Scientist: What surface does this nanobody cover on its target, a DUF2004 domain-containing protein from Rhodobacterales?

Colleague: A largely helical patch with adjoining loops, mixing hydrophobic and acidic side chains. All structures and outcomes here are computed predictions, untested by experiment.

Scientist: The target is: MTDHNGKEAIARNEIKRVFGTPEGEDNVSLFVTHHLDELSSEEWREVCGAGTPSAQQILSSLALVSKWSSQDSEIIDIFDFSLPKNTTQYVISVAFDGDDISKITMES

The starting nanobody is: QVQLVESGGALVQPGGSLRLSCAASGFTFRRKLVRWYRQAPGKEREWVAGMIIAFGITSYEDSVKGRFTISRDDARNTVYLQMNSLKPEDTAVYYCNVFIGRHYWGQGTQVTVSS

Predicted starting complex, target first:
Amino acid sequence: MTDHNGKEAIARNEIKRVFGTPEGEDNVSLFVTHHLDELSSEEWREVCGAGTPSAQQILSSLALVSKWSSQDSEIIDIFDFSLPKNTTQYVISVAFDGDDISKITMES
Amino acid sequence: QVQLVESGGALVQPGGSLRLSCAASGFTFRRKLVRWYRQAPGKEREWVAGMIIAFGITSYEDSVKGRFTISRDDARNTVYLQMNSLKPEDTAVYYCNVFIGRHYWGQGTQVTVSS
């Protein structure tokens, strides 16, 4: 049985896997490239320690900013990730169906 | 003002090749995710290929993989779609796209693959 800490790790792994692939085109890849445009070197240095970050540095900087139940139940099945320090209103939202990821979206 | 202009669409026989261009003005492609979409008559617009310019990472829809290639010319602020081994099912209007707070589209360029 996967608890929410295990689901967070699964979600982070899937986010990394879909980046730069067809599956991530409208979500993770879009999130990353949008913010490459929006943040200055100083902001990137604050967020992930590098003024010109690599893809890995950006993905590793993502913070879990909320988690909740899509069914208004005790079962947490939605995990929202974003850049730390309230840098953006956009999130990468990872939805579970049981122990498996069913959907990744970019939300605002 | 952000603008995208597609060109290079033509009538071509099956097995032929075309190179589409997407020229940008009002911004540079440098840090963008640039995408190619296509829309056949009576169908919804579908994603074909994308390039994360900052990292040189490309991705392709399965039916075009190995036949289509994205490239770029930074000096001309232009992205290309090289289309080889064209098939009748590739017939569509092709659009390039970027997201800069919202989606921007060009007017499209018609590709027709017919004998």
């Amino acid at each position: 049985m996967t608890d929410h800490n295990g689901k967070e790790a699964i979600a982070r792994n899937e986010i990394k896997r879909v980046f730069g692939t067809p599956e991530g085109e409208d979500n993770v890849s879009l999130f990353v490239t949008h913010h490459l445009d929006e943040l200055s070197s100083e902001e990137w240095r604050e967020v992930c320690g590098a003024g010109t970050p690599s893809a890995q540095q950006i993905l590793s900087s993502l913070a879990l900013v909320s988690k909740w139940s899509s069914q208004d139940s005790e079962i947490i099945d939605i995990f929202d990730f974003s850049l730390p320090k309230n840098t953006t209103q956009y999130v990468i939202s990872v939805a579970f169906d049981g122990d498996d990821i069913s959907k990744i979206t970019m939300e605002s | 003002q952000v603008q995208l202009v597609e060109s290079g669409g033509a009538l071509v026989q099956p097995g032929g090749s075309l190179r589409l261009s997407c020229a940008a003005s009002g911004f540079t492609f440098r840090r963008k995710l640039v995408r190619w979409y296509r829309q056949a008559p009576g169908k919804e617009r579908e994603w074909v290929a994308g390039m994360i310019i900052a990292f040189g990472i490309t991705s392709y829809e399965d039916s075009v993989k190995g036949r289509f290639t994205i490239s770029r010319d930074d000096a001309r602020n232009t992205v290309y779609l090289q289309m080889n081994s064209l098939k009748p099912e590739d017939t569509a209007v092709y659009y390039c796209n970027v997201f800069i707070g919202r989606h921007y589209w060009g007017q499209g360029t018609q590709v027709t693959v017919s004998s």

Numbering runs sequentially along each chain, without an antibody scheme. Each step alters the template, the best binder so far. Would Leu33→His in CDR1 tighten or loosen its grip?

Colleague: Tighten it greatly, the prediction says. Leucine rests against target Ser29, Leu30 and Thr33. Histidine gives up Leu30 but hydrogen-bonds to target Glu25, which may suit this partly polar spot. It enters the template.

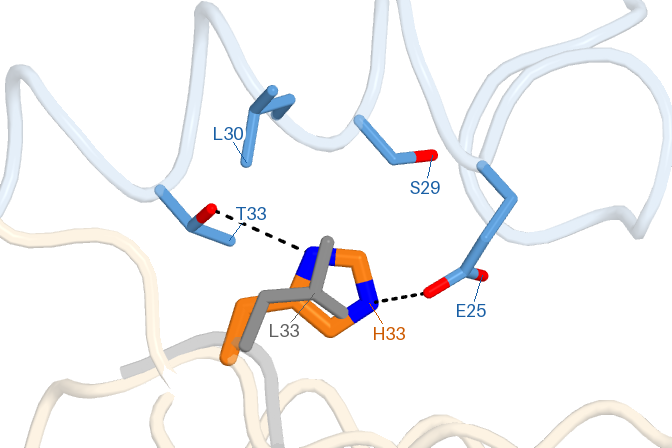
Leu33→His beside target Glu25, Ser29, Leu30 and Thr33, with the old side chain gray, the new orange and the target blue. These views use one predicted model apiece and draw its polar contacts as dashes; only those that persist from model to model count as bonds in the text.

Scientist: Does Phe55→Leu in CDR2 make it a weaker binder?

Colleague: Yes, much weaker in the model. Phenylalanine lies against target Phe19, Leu36, Ser54 and Ala55. With leucine, no reliable binding arrangement emerges, perhaps because it fills too little of that mostly hydrophobic patch.

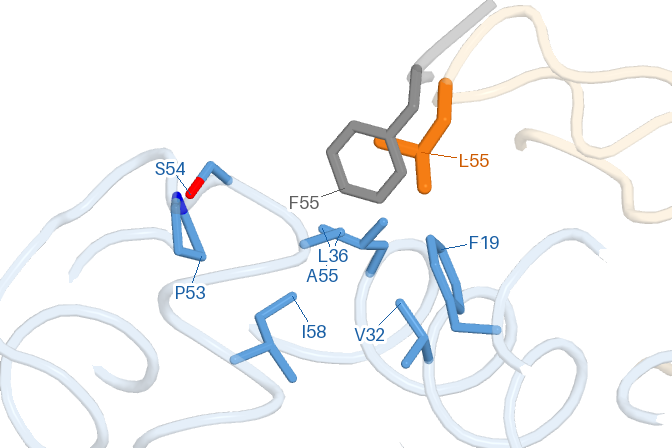
Phe55→Leu near target Phe19, Leu36, Ser54 and Ala55.

Scientist: Your verdict on Phe55→Met?

Colleague: Predicted to be very detrimental. Methionine keeps target Phe19, Leu36 and Ala55 but misses Ser54. Elsewhere, binder Tyr37 gains a hydrogen bond to target Asp26, while binder Ile57 leaves target Gly20. A flexible chain seems a poor substitute for a broad ring.

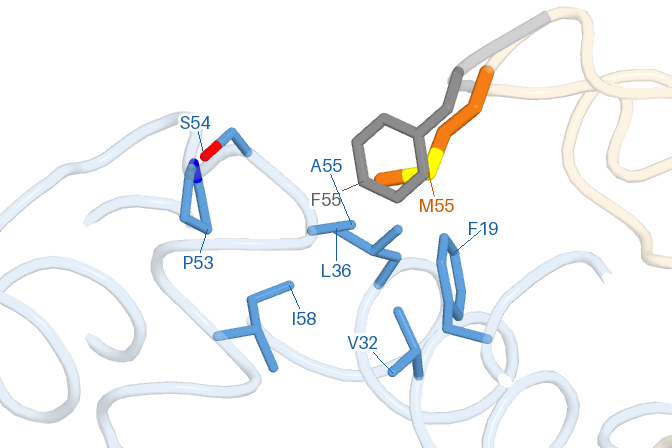
Phe55→Met near target Phe19, Leu36, Ser54 and Ala55.

Scientist: With Lys32→Ser in CDR1, plus Ile52→Met and Ser59→Leu in CDR2, would binding stay the same?

Colleague: No, predicted binding falls sharply. Serine loses lysine's salt bridge to target Asp37. Methionine adds target Ser29 to isoleucine's contacts, and leucine adds target Gly20 and Glu25 to serine's. The lost charge pair may matter, but the three effects cannot be separated.

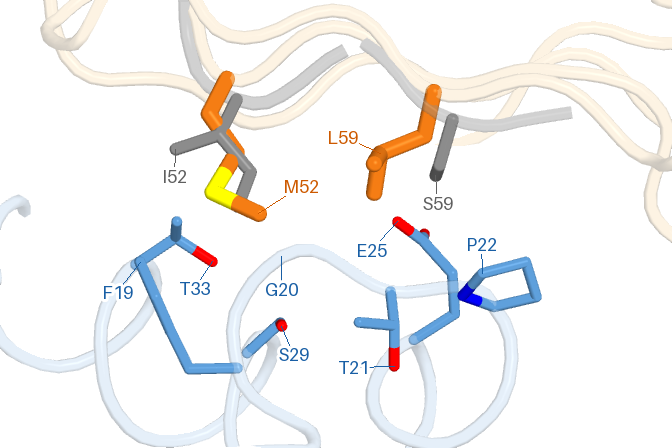
Ile52→Met and Ser59→Leu near target Phe19, Gly20, Thr21, Glu25 and Ser29.

Scientist: How does Phe55→Trp fare against the template?

Colleague: It fares better in the prediction. Tryptophan keeps all of phenylalanine's partners and also reaches target Val32 and Ile58. Fuller hydrophobic coverage apparently outweighs losses elsewhere, including binder Arg31's hydrogen bond to the target Leu36 backbone. Trp55 is carried forward.

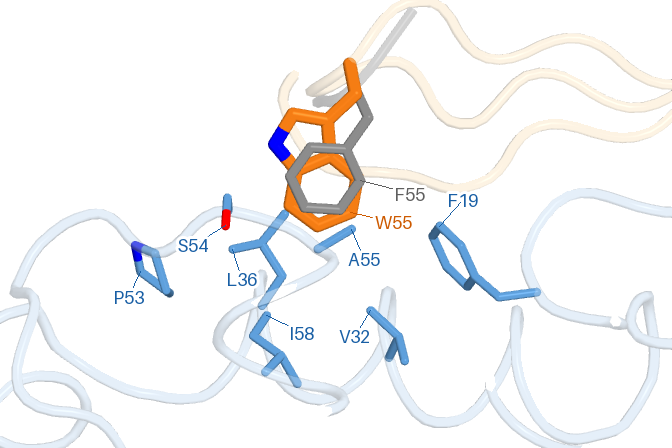
Phe55→Trp among target Phe19, Val32, Leu36, Ala55 and Ile58.

Scientist: What would you expect from Arg31→Thr in CDR1?

Colleague: Probably weaker binding, so arginine stays. It only grazes target Thr33, Leu36 and Asp37 here, whereas threonine hydrogen-bonds to Asp37. Those contacts don't explain the decline.

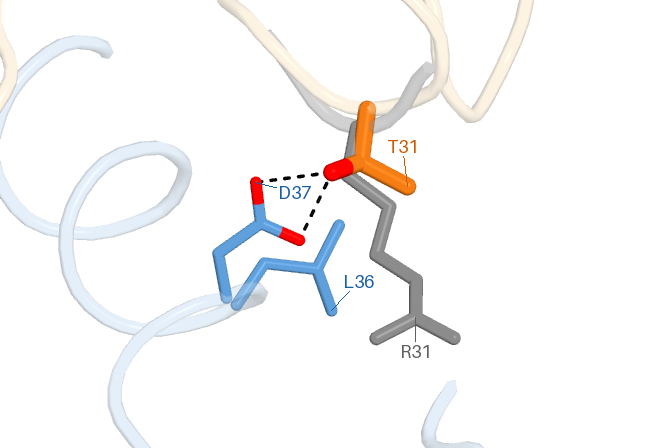
Arg31→Thr beside target Leu36 and Asp37.

Scientist: Would Arg35→Tyr in CDR1, with Ala54→Phe and Trp55→Phe in CDR2, tighten or loosen the grip?

Colleague: Loosen it greatly, by prediction. Arginine's salt bridges to target Glu25 and Asp26 are removed, tryptophan shrinks, and a bulky ring replaces an alanine that just brushes target Leu36. The model cannot place this binder reliably, and no single replacement can take the blame.

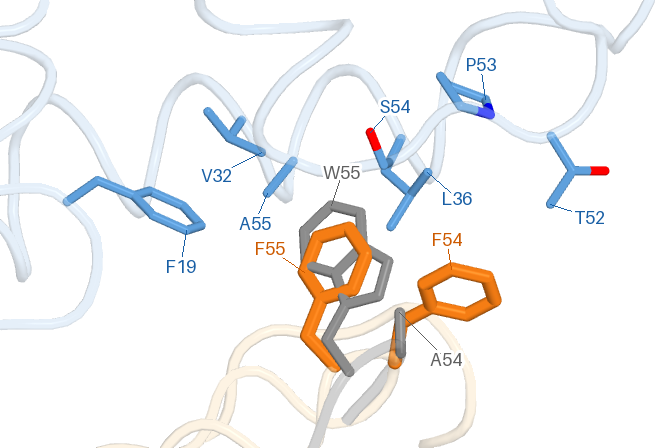
Trp55→Phe and Ala54→Phe near target Phe19, Val32, Leu36 and Ala55.

Scientist: Do Arg30→Leu and His33→Tyr in CDR1, with His103→Phe in CDR3, weaken binding?

Colleague: No, they are predicted to strengthen it. Tyrosine trades histidine's hydrogen bond for packing across target Glu25, Ser29, Leu30 and Thr33. Phenylalanine settles against target Leu30, which His103 hardly reaches. The binder's new Leu30 makes no lasting contact, and its predecessor only skims target Asp37.

Nearby, binder Tyr37 gains a hydrogen bond to target Glu25 as Trp47 and Ser59 lose theirs, and binder Arg35 lets go of target Asp26. Broader packing may explain the gain, but the credit belongs to the set. All three join the template.

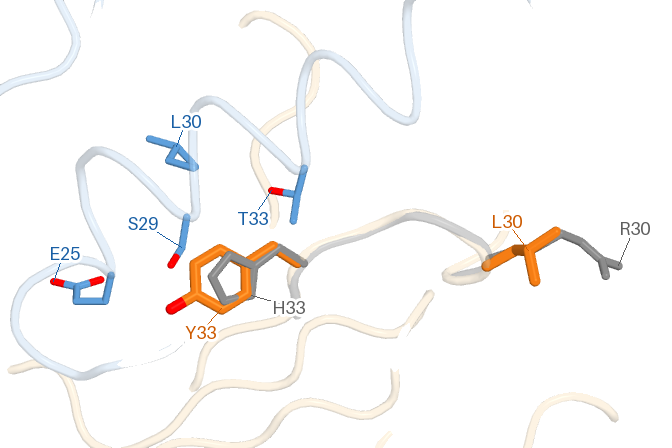
His33→Tyr and Arg30→Leu, shown with target Glu25, Ser29, Leu30 and Thr33.

Scientist: And the verdict on Arg31→Thr in this template?

Colleague: Detrimental, the model says. Arginine now lies against target Leu36 and forms a salt bridge with Asp37. Threonine keeps Leu36 but offers Asp37 only a hydrogen bond. A positive charge near that acid may be what both templates favor.

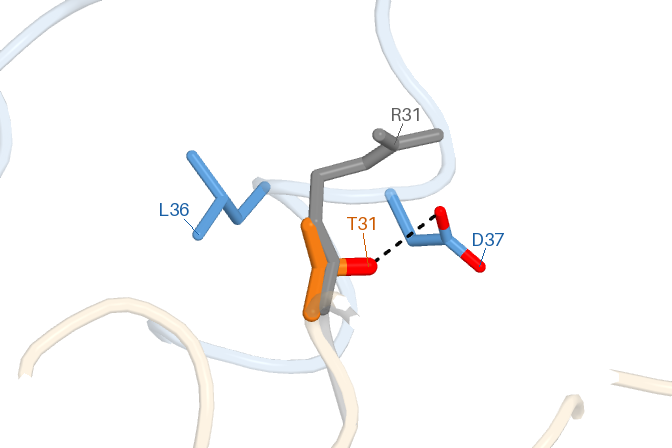
Arg31→Thr next to target Leu36 and Asp37.

Scientist: If Arg31→Thr comes with Leu30→Asn and, in CDR2, Thr58→Ile, does binding stay the same?

Colleague: No, it is expected to decrease. The salt bridge to target Asp37 again becomes a hydrogen bond, and the Leu36 contact goes too. Binder position 30 makes no consistent contact either way, and isoleucine loses threonine's faint touch on target Gly20. Arg31→Thr is unfavorable alone, so it could account for this.

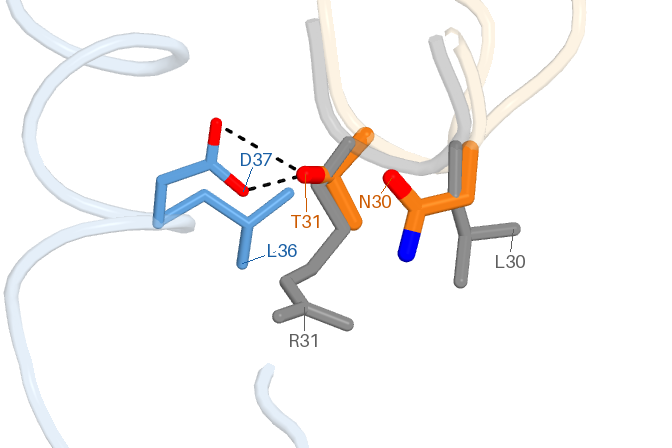
Arg31→Thr and Leu30→Asn, shown with target Leu36 and Asp37.

Scientist: How does Ile100→Leu in CDR3 fare?

Colleague: About equally in the prediction. Neither side chain holds a contact with the target, so exchanging these similar residues probably leaves the interface alone. The template keeps isoleucine.

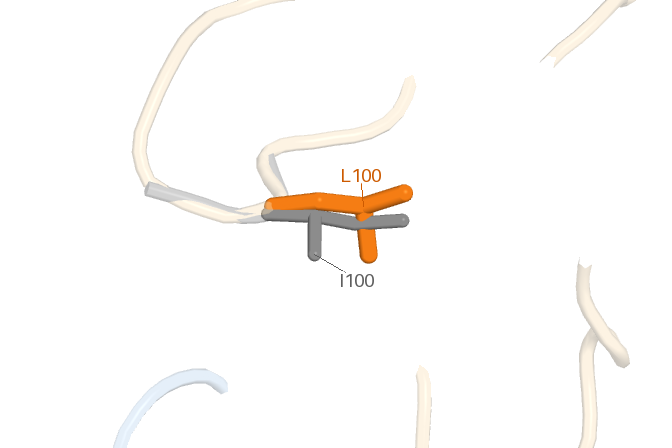
Ile100→Leu, with no target residue close enough to draw.

Scientist: What would you expect from Ile52→Asn?

Colleague: Likely much weaker binding. Isoleucine sits against target Phe19 and Thr33, while the asparagine variant finds no dependable fit. A polar amide is presumably a poor partner for that phenyl ring.

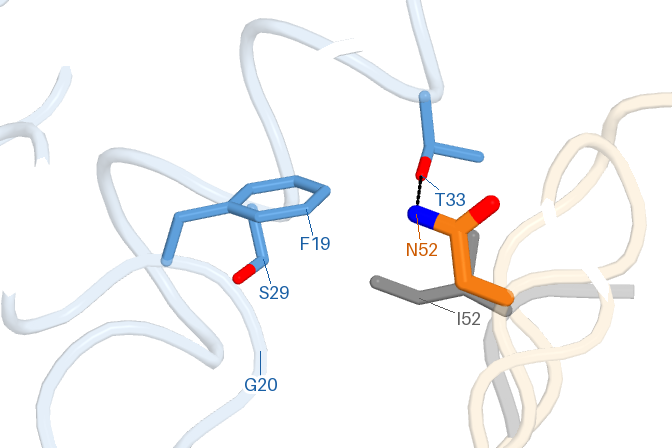
Ile52→Asn near target Phe19, Gly20, Ser29 and Thr33.

Scientist: Would Arg35→Tyr alone tighten or loosen the grip?

Colleague: The prediction is a far looser grip. Arginine holds target Glu25 through both a salt bridge and a backbone hydrogen bond. With tyrosine, the binder's placement becomes uncertain, suggesting that this acidic spot needs a positive partner.

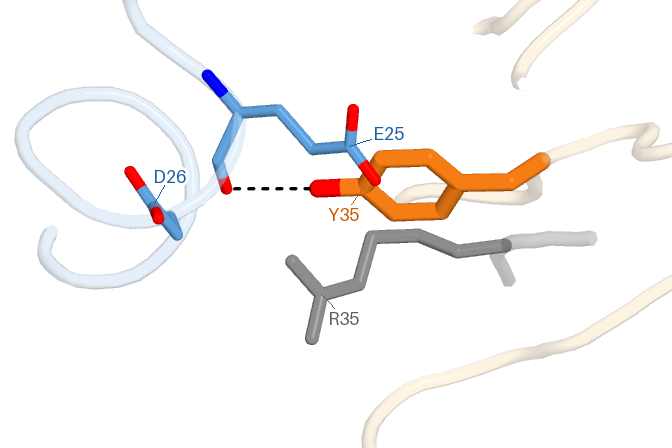
Arg35→Tyr beside target Glu25 and Asp26.

Scientist: Does Ile52→Thr make a weaker binder?

Colleague: Yes, far weaker as modelled. Threonine is branched like isoleucine but smaller and more polar, and it keeps target Thr33 while losing Phe19. As with asparagine, the missing ingredient seems to be hydrophobic contact with that ring.

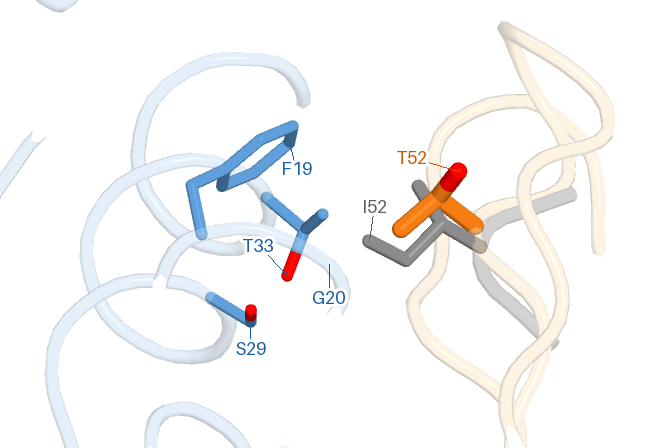
Ile52→Thr near target Phe19, Gly20, Ser29 and Thr33.

Scientist: Verdict on Trp55→Glu?

Colleague: Strongly detrimental, by prediction. Tryptophan covers the patch around target Phe19, Val32, Leu36 and Ile58, and glutamate leaves no convincing complex. It probably both underfills the site and puts a charge among nonpolar groups.

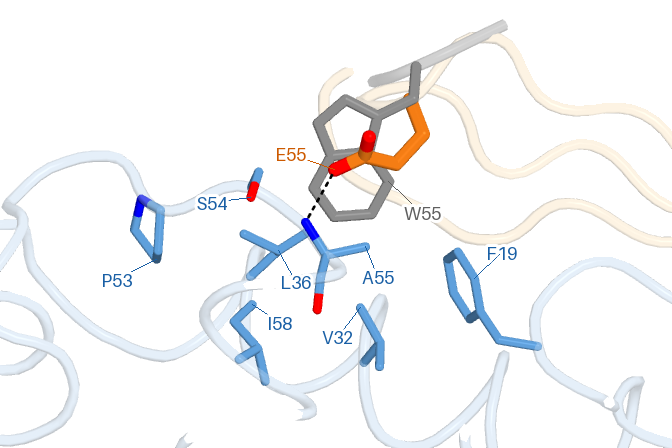
Trp55→Glu among target Phe19, Val32, Leu36 and Ile58.

Scientist: With Tyr33→Thr, Ala54→Phe and, in CDR3, Phe99→Lys, would binding stay the same?

Colleague: No, computed binding drops steeply, and no clear arrangement remains. The template's Tyr33 spans target Glu25, Ser29, Leu30 and Thr33, and its Phe99 meets target Leu30 and His34. Removing both rings may strip that helix of cover, though added bulk beside target Leu36 could also contribute.

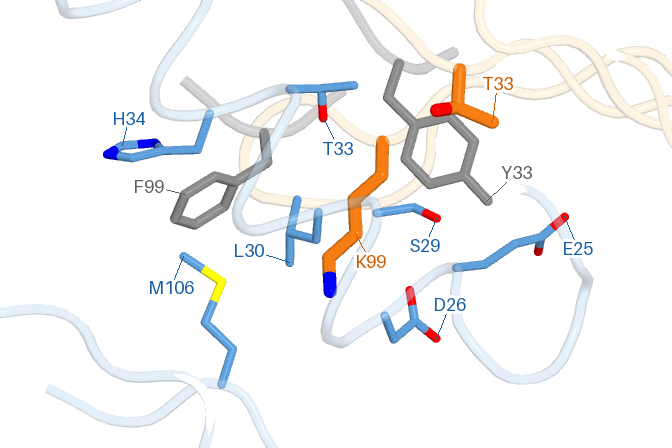
Tyr33→Thr and Phe99→Lys near target Glu25, Ser29, Leu30, Thr33 and His34.

Scientist: Which design comes out best?

Colleague: The one carrying Arg30→Leu, Leu33→Tyr, Phe55→Trp and His103→Phe. It is predicted to bind far better than the start, with a confidently modelled interface.

Its sequence is: QVQLVESGGALVQPGGSLRLSCAASGFTFLRKYVRWYRQAPGKEREWVAGMIIAWGITSYEDSVKGRFTISRDDARNTVYLQMNSLKPEDTAVYYCNVFIGRFYWGQGTQVTVSS

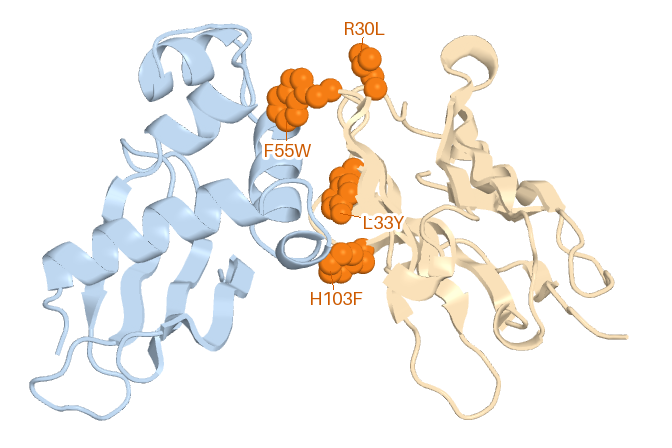
The final complex, with the target pale blue, the binder pale orange and side chains that differ from the start as orange spheres.

Scientist: So what does this target want from a binder?

Colleague: The predictions favor a large aromatic at binder position 55, tryptophan above all those tried, and hydrophobic isoleucine at 52, both against target Phe19. They favor rings along the helix bearing target Leu30: Tyr33, Phe99 and Phe103, although those three are only judged in combinations.

The target's acids appear to want positive partners: Arg35 for Glu25, and Arg31 for Asp37, with Lys32 also paired there. Binder Tyr37, Trp47, Ile57 and Ser59 supply supporting contacts. The predictions argue against nonaromatic residues at 55, small polar ones at 52, and giving up the arginines at 31 and 35.